The target is L-rhamnose mutarotase from Pseudomonadota.

Target sequence: MTRALFVLDLENDPELISAYEARHAPGAVWPQVIRAIHQLGYRDMEIWRAADRLVMLAEIAPAGLASLDSDLQPIVAQWEAEMSAYQRPILPDGPKWLPMTRIFALDEQPAP

Starting binder sequence: SELEKVLEELLAELREYMEKPGALQLSDSSKAFLKKIGISVEAVPVIMKEGPKGLAWIERLKREFIERERQ

Predicted starting complex, target first:
């Protein structure tokens, strides 16, 4: 299992949160962004929200940063710029999608 | 020190990854260190999408880890 979890906050504004969710509804994400996600090596991706906090669950192939096709690069940059208006990164000097640390796994516990 | 060697190795691997797109190449020592600080190997491509900012963040985690181990 090669899954990772990340956290990212949104601006705490109900209208912006609603708009952010609408931008991610089925069929709403630009096709070029979907292609870029696959090209970067994601095998699966889900984004979940509670209040103003997002959690991304990603299944990632062991792969490097791929060079995006030349037609994808400016479109992905545009998408990322538009998403920034909704987002409130937790660390001002860290990655936007902040990796989470697993602190408990039941199957790592001794049997009772 | 051996810890400092592993950490410099990790940073060199990440710089190479950032500068030359391709499959991420991490030594076993680098993978073990990432696990020790709670970062899965699978998270590294996402972190490094931030370029120099992602690298700088991992470097800060390294310094914080070393400082905690010495206290």
């Amino acid at each position: 299992m090669t899954r990772a979890l990340f956290v990212l906050d949104l601006e705490n504004d109900p209208e912006l949160i609603s708009a952010y969710e609408a931008r991610h509804a089925p069929g709403a994400v630009w096709p070029q962004v979907i292609r870029a996600i696959h090209q970067l090596g994601y095998r699966d991706m889900e984004i979940w929200r509670a209040a103003d906090r997002l959690v991304m669950l990603a299944e990632i192939a062991p792969a490097g940063l791929a060079s995006l096709d030349s037609d994808l690069q400016p479109i992905v940059a545009q998408w990322e710029a538009e998403m920034s208006a909704y987002q409130r990164p937790i660390l001002p000097d860290g990655p936007k999608w902040l990796p989470m640390t697993r602190i408990f796994a039941l199957d790592e516990q001794p049997a009772p | 020190s051996e810890l400092e060697k592993v950490l410099e190795e990790l940073l060199a691997e990440l710089r190479e990854y950032m500068e030359k797109p391709g499959a991420l190449q991490l030594s076993d020592s680098s993978k073990a260190f990432l696990k020790k600080i709670g970062i899965s190997v699978e998270a590294v491509p996402v972190i490094m999408k931030e370029g120099p900012k992602g690298l700088a963040w991992i470097e800060r985690l390294k310094r914080e880890f070393i400082e905690r181990e010495r206290q």

All structures and binding outcomes here are computed predictions, not experimental measurements.

Trial 1. The starting binder is the first template, the design that a trial modifies and is compared with. Its E42 touches target T2, and its V46, also in helix 3, rests on target F6 and Y42. What do E42K and V46F do?

Prediction: They are predicted to destabilize the complex greatly, and the template stays. The binder cannot be placed reliably. Phenylalanine may be too large for valine's space, although the charge reversal could also contribute.

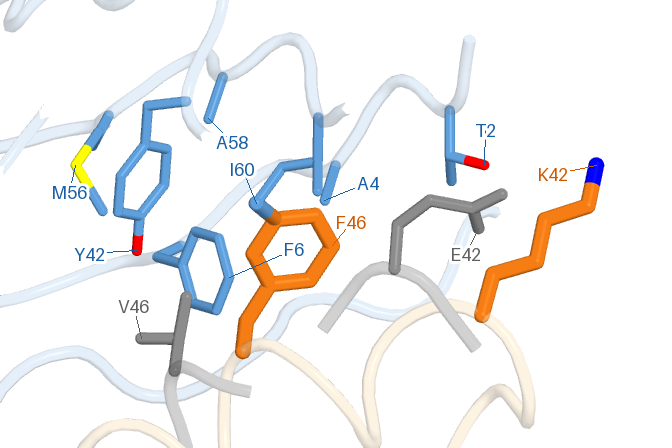
V46F and E42K near target T2, F6 and Y42, with old side chains gray, new ones orange and target residues blue. The close-ups each come from a single predicted structure, whose polar contacts are dashed; the text follows the consensus of the predictions, so the two can differ.

Trial 2. Binder Y17, in helix 1, touches target L65 and hydrogen bonds to its backbone, while loop residue E50 lies against target P95. How do Y17F and E50S fare?

Prediction: The pair is predicted to be neutral and is not kept. Lacking the hydroxyl, F17 loses steady contact. S50 still touches target P95, and binder S50 and K53 gain hydrogen bonds to the backbone of target K96 and P92, respectively. Gains and losses may cancel.

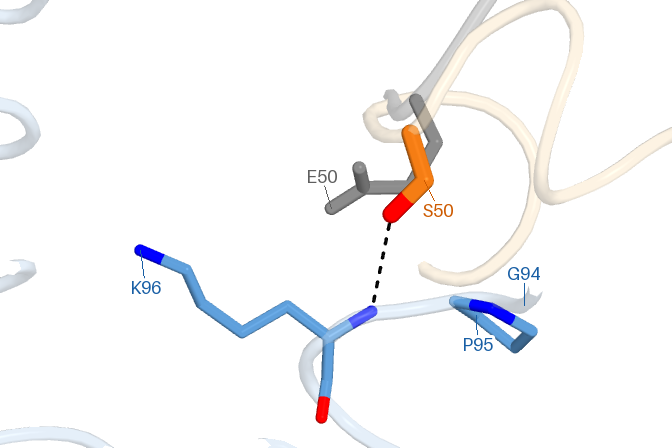
E50S beside target G94, P95 and K96.

Trial 3. Binder W57, in helix 4, lies against target L91, G94, P95, L98 and P99. What if W57F accompanies Y17F, at the contact with target L65?

Prediction: This variant comes out behind the template, with no dependable binding arrangement. Since Y17F was tolerated in trial 2, W57F is the likelier cause: a smaller ring may cover this leucine- and proline-rich loop less well.

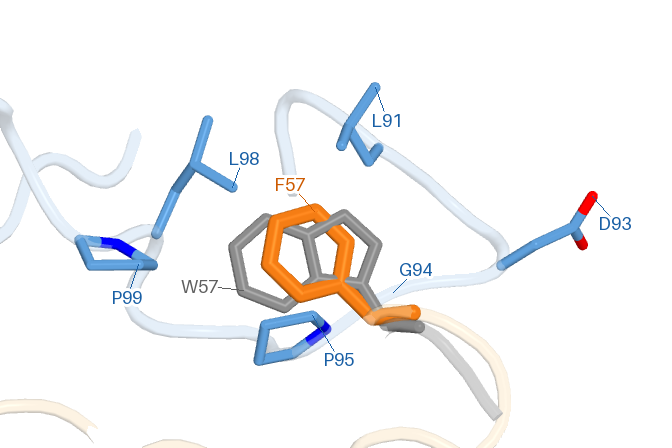
W57F among target L91, G94, P95, L98 and P99.

Trial 4. In helix 3, binder E42 touches target T2 and binder A43 touches target F6. What follows from E42D and A43F?

Prediction: The mutations are expected to hurt badly and are dropped. The new contacts are uncertain. A ring in place of alanine's methyl could push the helix off the target's strands, but the shorter acid may share the blame.

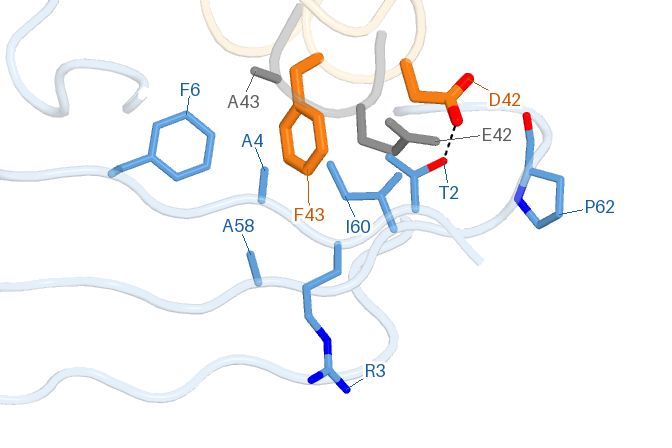
A43F and E42D near target T2, A4 and F6.

Trial 5. Binder K62, in helix 4, has no consistent contact with the target. Does K62G matter?

Prediction: K62G is predicted to be beneficial and enters the template. G62 makes no lasting contact either, although binder E50 gains a hydrogen bond to the backbone of target K96. Any effect is presumably indirect, and the contacts do not show why glycine, usually unfavorable in a helix, should help.

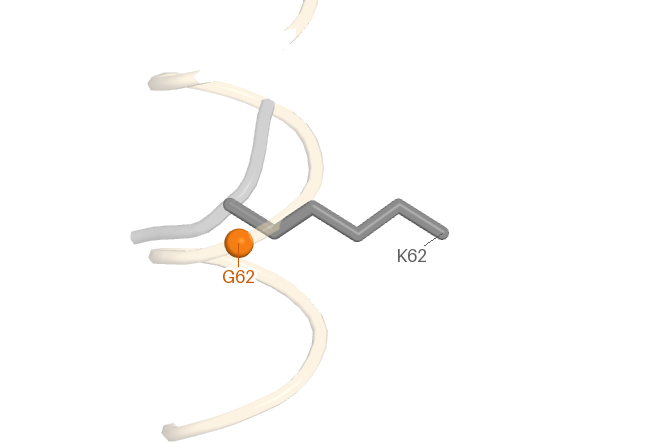
K62G, with no target residue close enough to draw.

Trial 6. Binder K49, in helix 3, now only grazes target L40 and E80. Loop residue K53 touches target D93 and G94, hydrogen bonding to the latter's backbone. What do K49N and K53Q change?

Prediction: Together they are predicted to stabilize the complex, and both are carried forward. N49 rests on target L40 and hydrogen bonds to target Y42, while Q53 only brushes target G94. Binder P45 and V46 gain contact with target I60. The shorter asparagine may let helix 3 seat better, though neither mutation is tested alone.

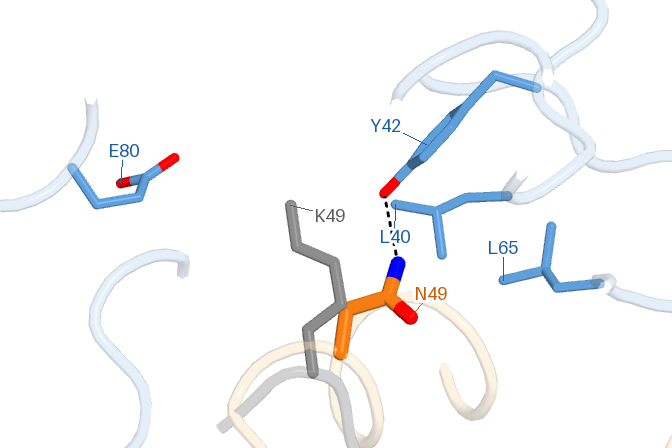
K49N near target L40, Y42 and E80.

Trial 7. Binder loop residue A23 touches target A63. Binder R60, in helix 4, forms a salt bridge with target D93 and hydrogen bonds to its backbone. How do A23V and R60P compare with the template?

Prediction: They come out far behind, and no trustworthy placement emerges. Proline can supply neither of arginine's interactions and tends to break helices, making it the more plausible cause.

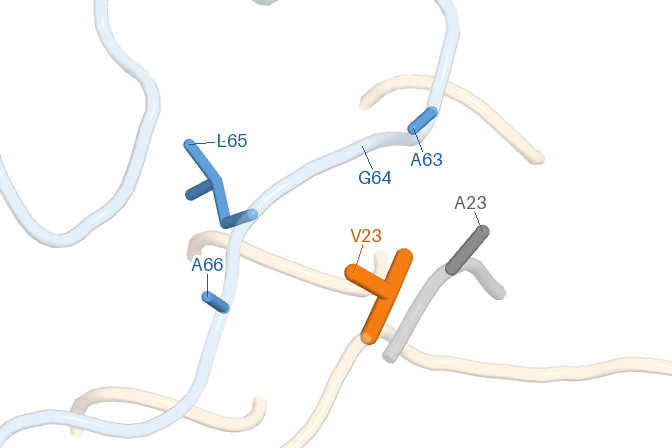
A23V beside target A63, G64, L65 and A66.

Trial 8. Binder loop residue L24 has no regular partner on the target. What happens when L24I accompanies R60P, at the salt bridge to target D93?

Prediction: This pair is predicted to be strongly deleterious and is discarded. The binding arrangement is again unresolved. Sharing R60P with trial 7 points toward proline, without distinguishing lost interactions from a disrupted helix.

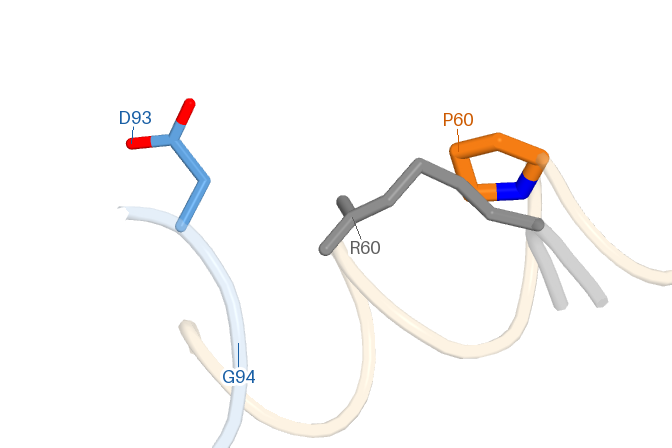
R60P near target D93 and G94.

Trial 9. Along helix 3, binder E42 meets target T2 and binder I47 meets target P99. What is the effect of E42R and I47Y?

Prediction: A large destabilization is predicted, so the template is unchanged. No contacts can be assigned with confidence. Tyrosine may crowd target P99, or a positive charge may be unwelcome at binder position 42.

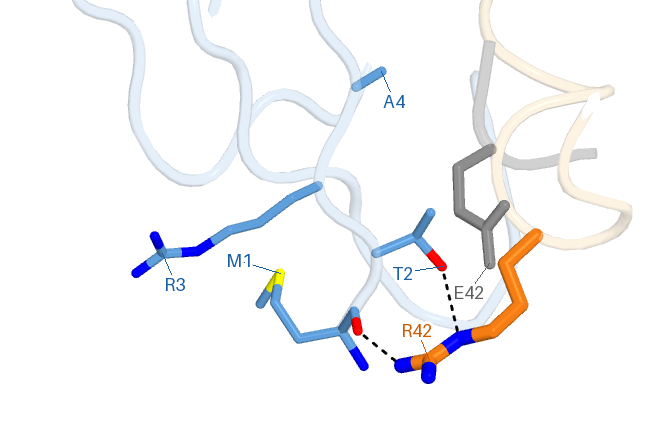
E42R beside target M1, T2, R3 and A4.

Trial 10. Binder I47 sits against target P99, and binder N49 touches target L40 while hydrogen bonding to target Y42. What about I47F with N49V?

Prediction: The combination is expected to hurt severely and is not retained. The binder's position is uncertain. Valine cannot make asparagine's side-chain hydrogen bond, and phenylalanine, like tyrosine, may fit poorly at position 47.

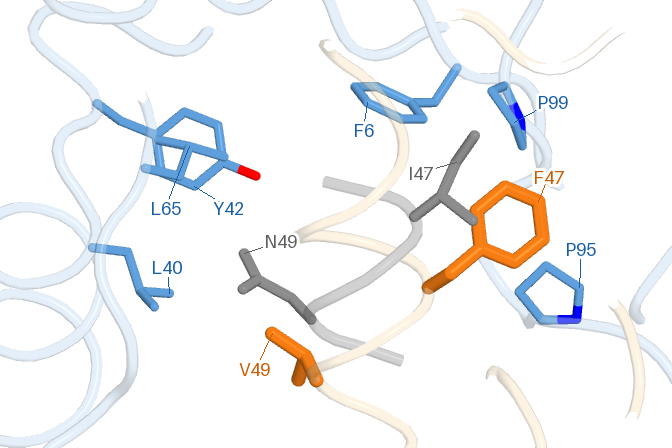
N49V and I47F with target F6, L40, Y42 and P99.

Trial 11. Binder loop residue Q25 makes no sustained target contact. Does Q25K make a difference?

Prediction: It comes out level with the template and is not adopted. K25 finds no steady partner either, so the added charge probably has little to act on.

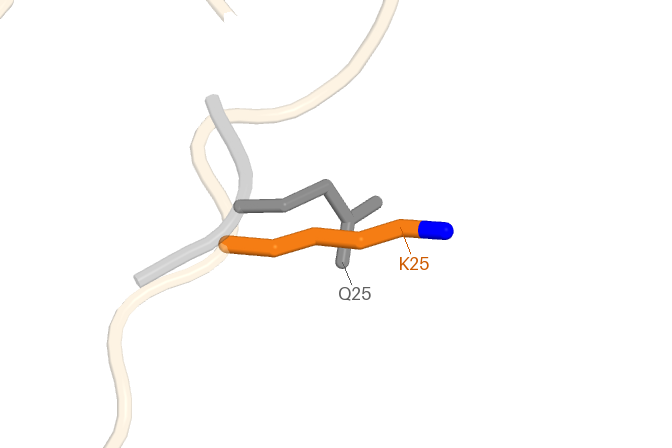
Q25K, with no target residue near enough to show.

Trial 12. Binder Y17 leans on target L65, and the backbone of binder loop residue G38 hydrogen bonds to target T101. Where do Y17R and G38A lead?

Prediction: The result is predicted to be neutral, leaving the template in place. R17 only skims target A66, while A38 keeps the bond to target T101. That bond uses the binder's backbone, which may explain why an added methyl is tolerated.

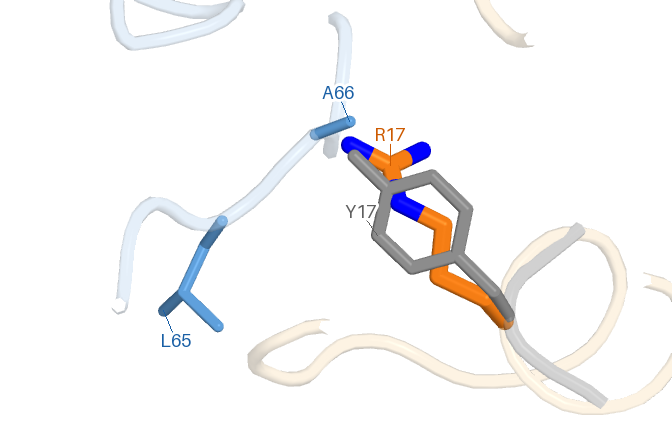
Y17R near target L65 and A66.

Trial 13. In helix 3, binder P45 contacts target I60, and binder N49 engages target L40 and Y42. How do P45Y and N49V perform?

Prediction: They fall far behind in the prediction and are dropped. Y45 reaches target I60 and L65, but V49 loses asparagine's contacts and merely grazes target L65. Binder V46 also loses target I60, and binder W57 loses target L91. Both trials with N49V fare badly, suggesting that asparagine matters, although each also introduces a bulky ring.

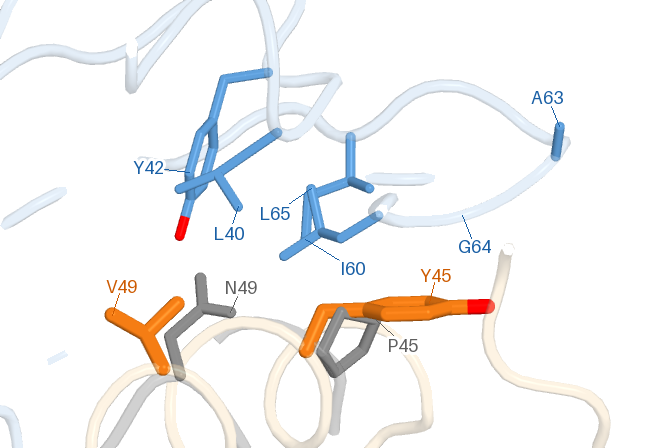
P45Y and N49V among target L40, Y42, I60 and L65.

Trial 14. Binder A23 lies against target A63, and binder E42 against target T2. What do A23H and E42Y bring?

Prediction: They are predicted to be deleterious, and the template stands. H23 touches target A63, L65 and A66, and the new tyrosine keeps contact with target T2. However, binder P45 and V46 lose target I60, and binder N49 loses target L40. The larger side chains may unseat helix 3.

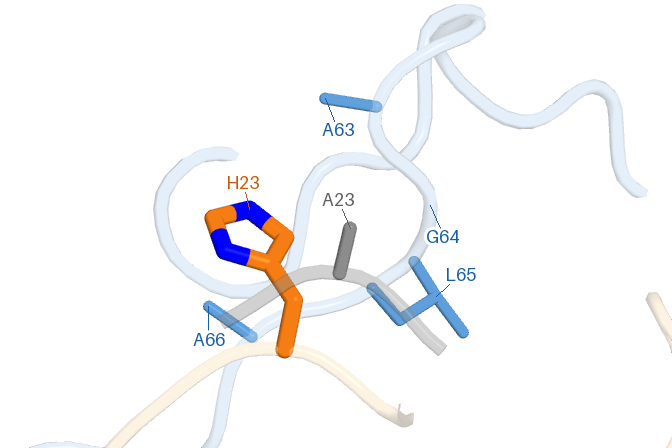
A23H alongside target A63, L65 and A66.

Trial 15. Neither binder E19, in helix 1, nor binder R70, in helix 4, touches the target consistently. What comes of E19S and R70Q?

Prediction: The pair is expected to help and joins the template. Neither new residue makes steady contact, though binder Q53 now settles against target G94. That small change does not clearly explain the gain.

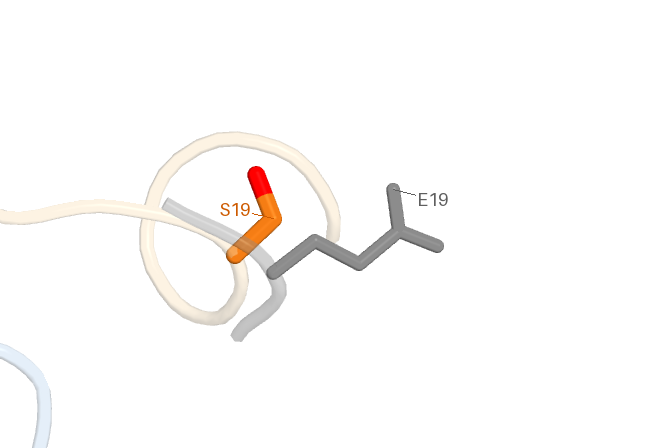
E19S, with no target residue within drawing range.

Trial 16. Binder E42 touches target T2. Binder E50 now touches target P95 and K96 and hydrogen bonds to the backbone of target K96 and W97. What results from E42Y and E50V?

Prediction: These mutations are predicted to destabilize the complex, so the template stays. The binder shifts, with V50 against target E80. The new tyrosine touches target T2 and I60, and its backbone hydrogen bonds to target Y42. Binder Y17 and K20 gain hydrogen bonds to target A66 and S67, respectively, but binder P45 loses target I60, and binder N49 loses target L40 and Y42. The losses along helix 3 may outweigh the gains.

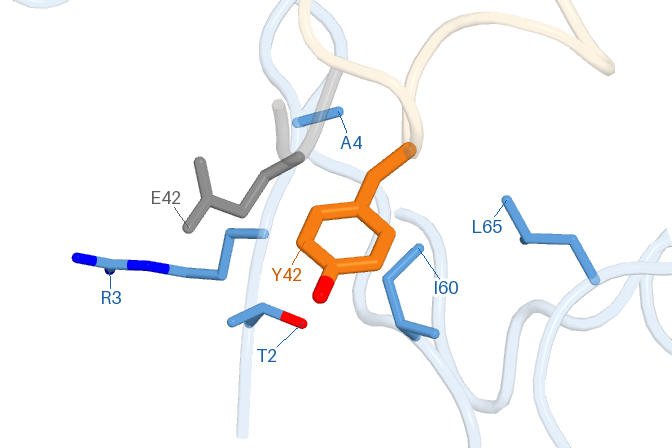
E42Y near target T2, I60 and L65.

Trial 17. Binder V44, in helix 3, has no persistent target contact, while binder E50 engages target P95, K96 and W97. How does V44L do with E50V?

Prediction: This design comes out ahead and becomes the template. The binder shifts, and V50 lies against target E80, K96 and W97, while L44 has no steady target partner. Binder Y17 and K20 again bond to target A66 and S67. The hydrogen bonds from binder G38 to target T101 and from binder N49 to target Y42 disappear, as does the contact of binder P45 with target I60.

Valine may suit the tryptophan ring and the nonpolar stems of the nearby charged side chains. Unlike in trial 16, N49 still touches target L40. The different outcome could reflect adding L44 or keeping E42, so E50V cannot take sole credit.

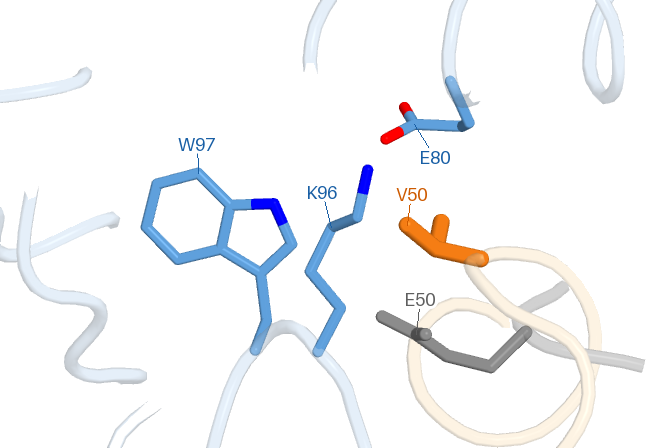
E50V near target E80, K96 and W97, with the old binder laid onto the new pose.

The design from trial 17 is the best overall and comes out far ahead of the start, with a confidently predicted interface. It carries E19S, V44L, K49N, E50V, K53Q, K62G and R70Q.

Final binder sequence: SELEKVLEELLAELREYMSKPGALQLSDSSKAFLKKIGISVEALPVIMNVGPQGLAWIERLGREFIEREQQ

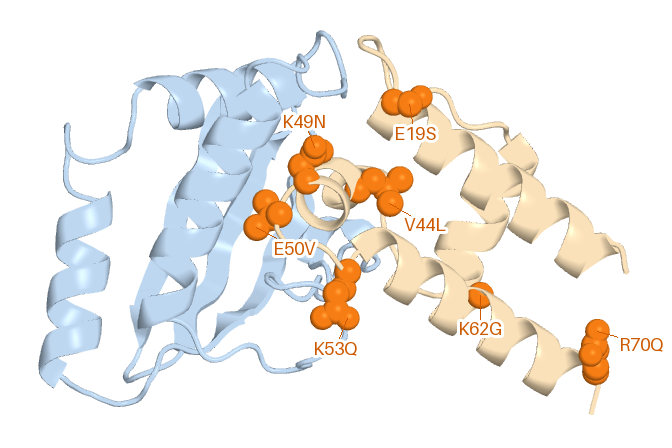
The whole final complex, with the target pale blue, the binder pale orange and side chains that differ from the start as orange spheres.

Against this target, the predictions favor compact, nonpolar side chains along binder helix 3: A43 and V46 on target F6, P45 by target L40, Y42 and L65, and I47 on target P99. They also favor a short polar residue at binder position 49, beside target L40, and accept valine at 50, beside target W97. Glutamate remains the preferred choice at binder position 42, although its replacements are never tested alone.

At the target loop from L91 to P99, the favored design offers a broad aromatic ring at 57, an arginine at 60 to pair with target D93, and a hydrogen bond donor at 53. Binder Y17 and the backbone of K20, G22 and L24 hold the target loop from L65 to S67, although position 17 tolerates substitutions before the binder shifts.

The predictions argue against aromatic residues at binder positions 42, 43, 45, 46 and 47, valine at 49, a smaller ring at 57 and proline at 60. Each of these cautions is inferred from paired mutations.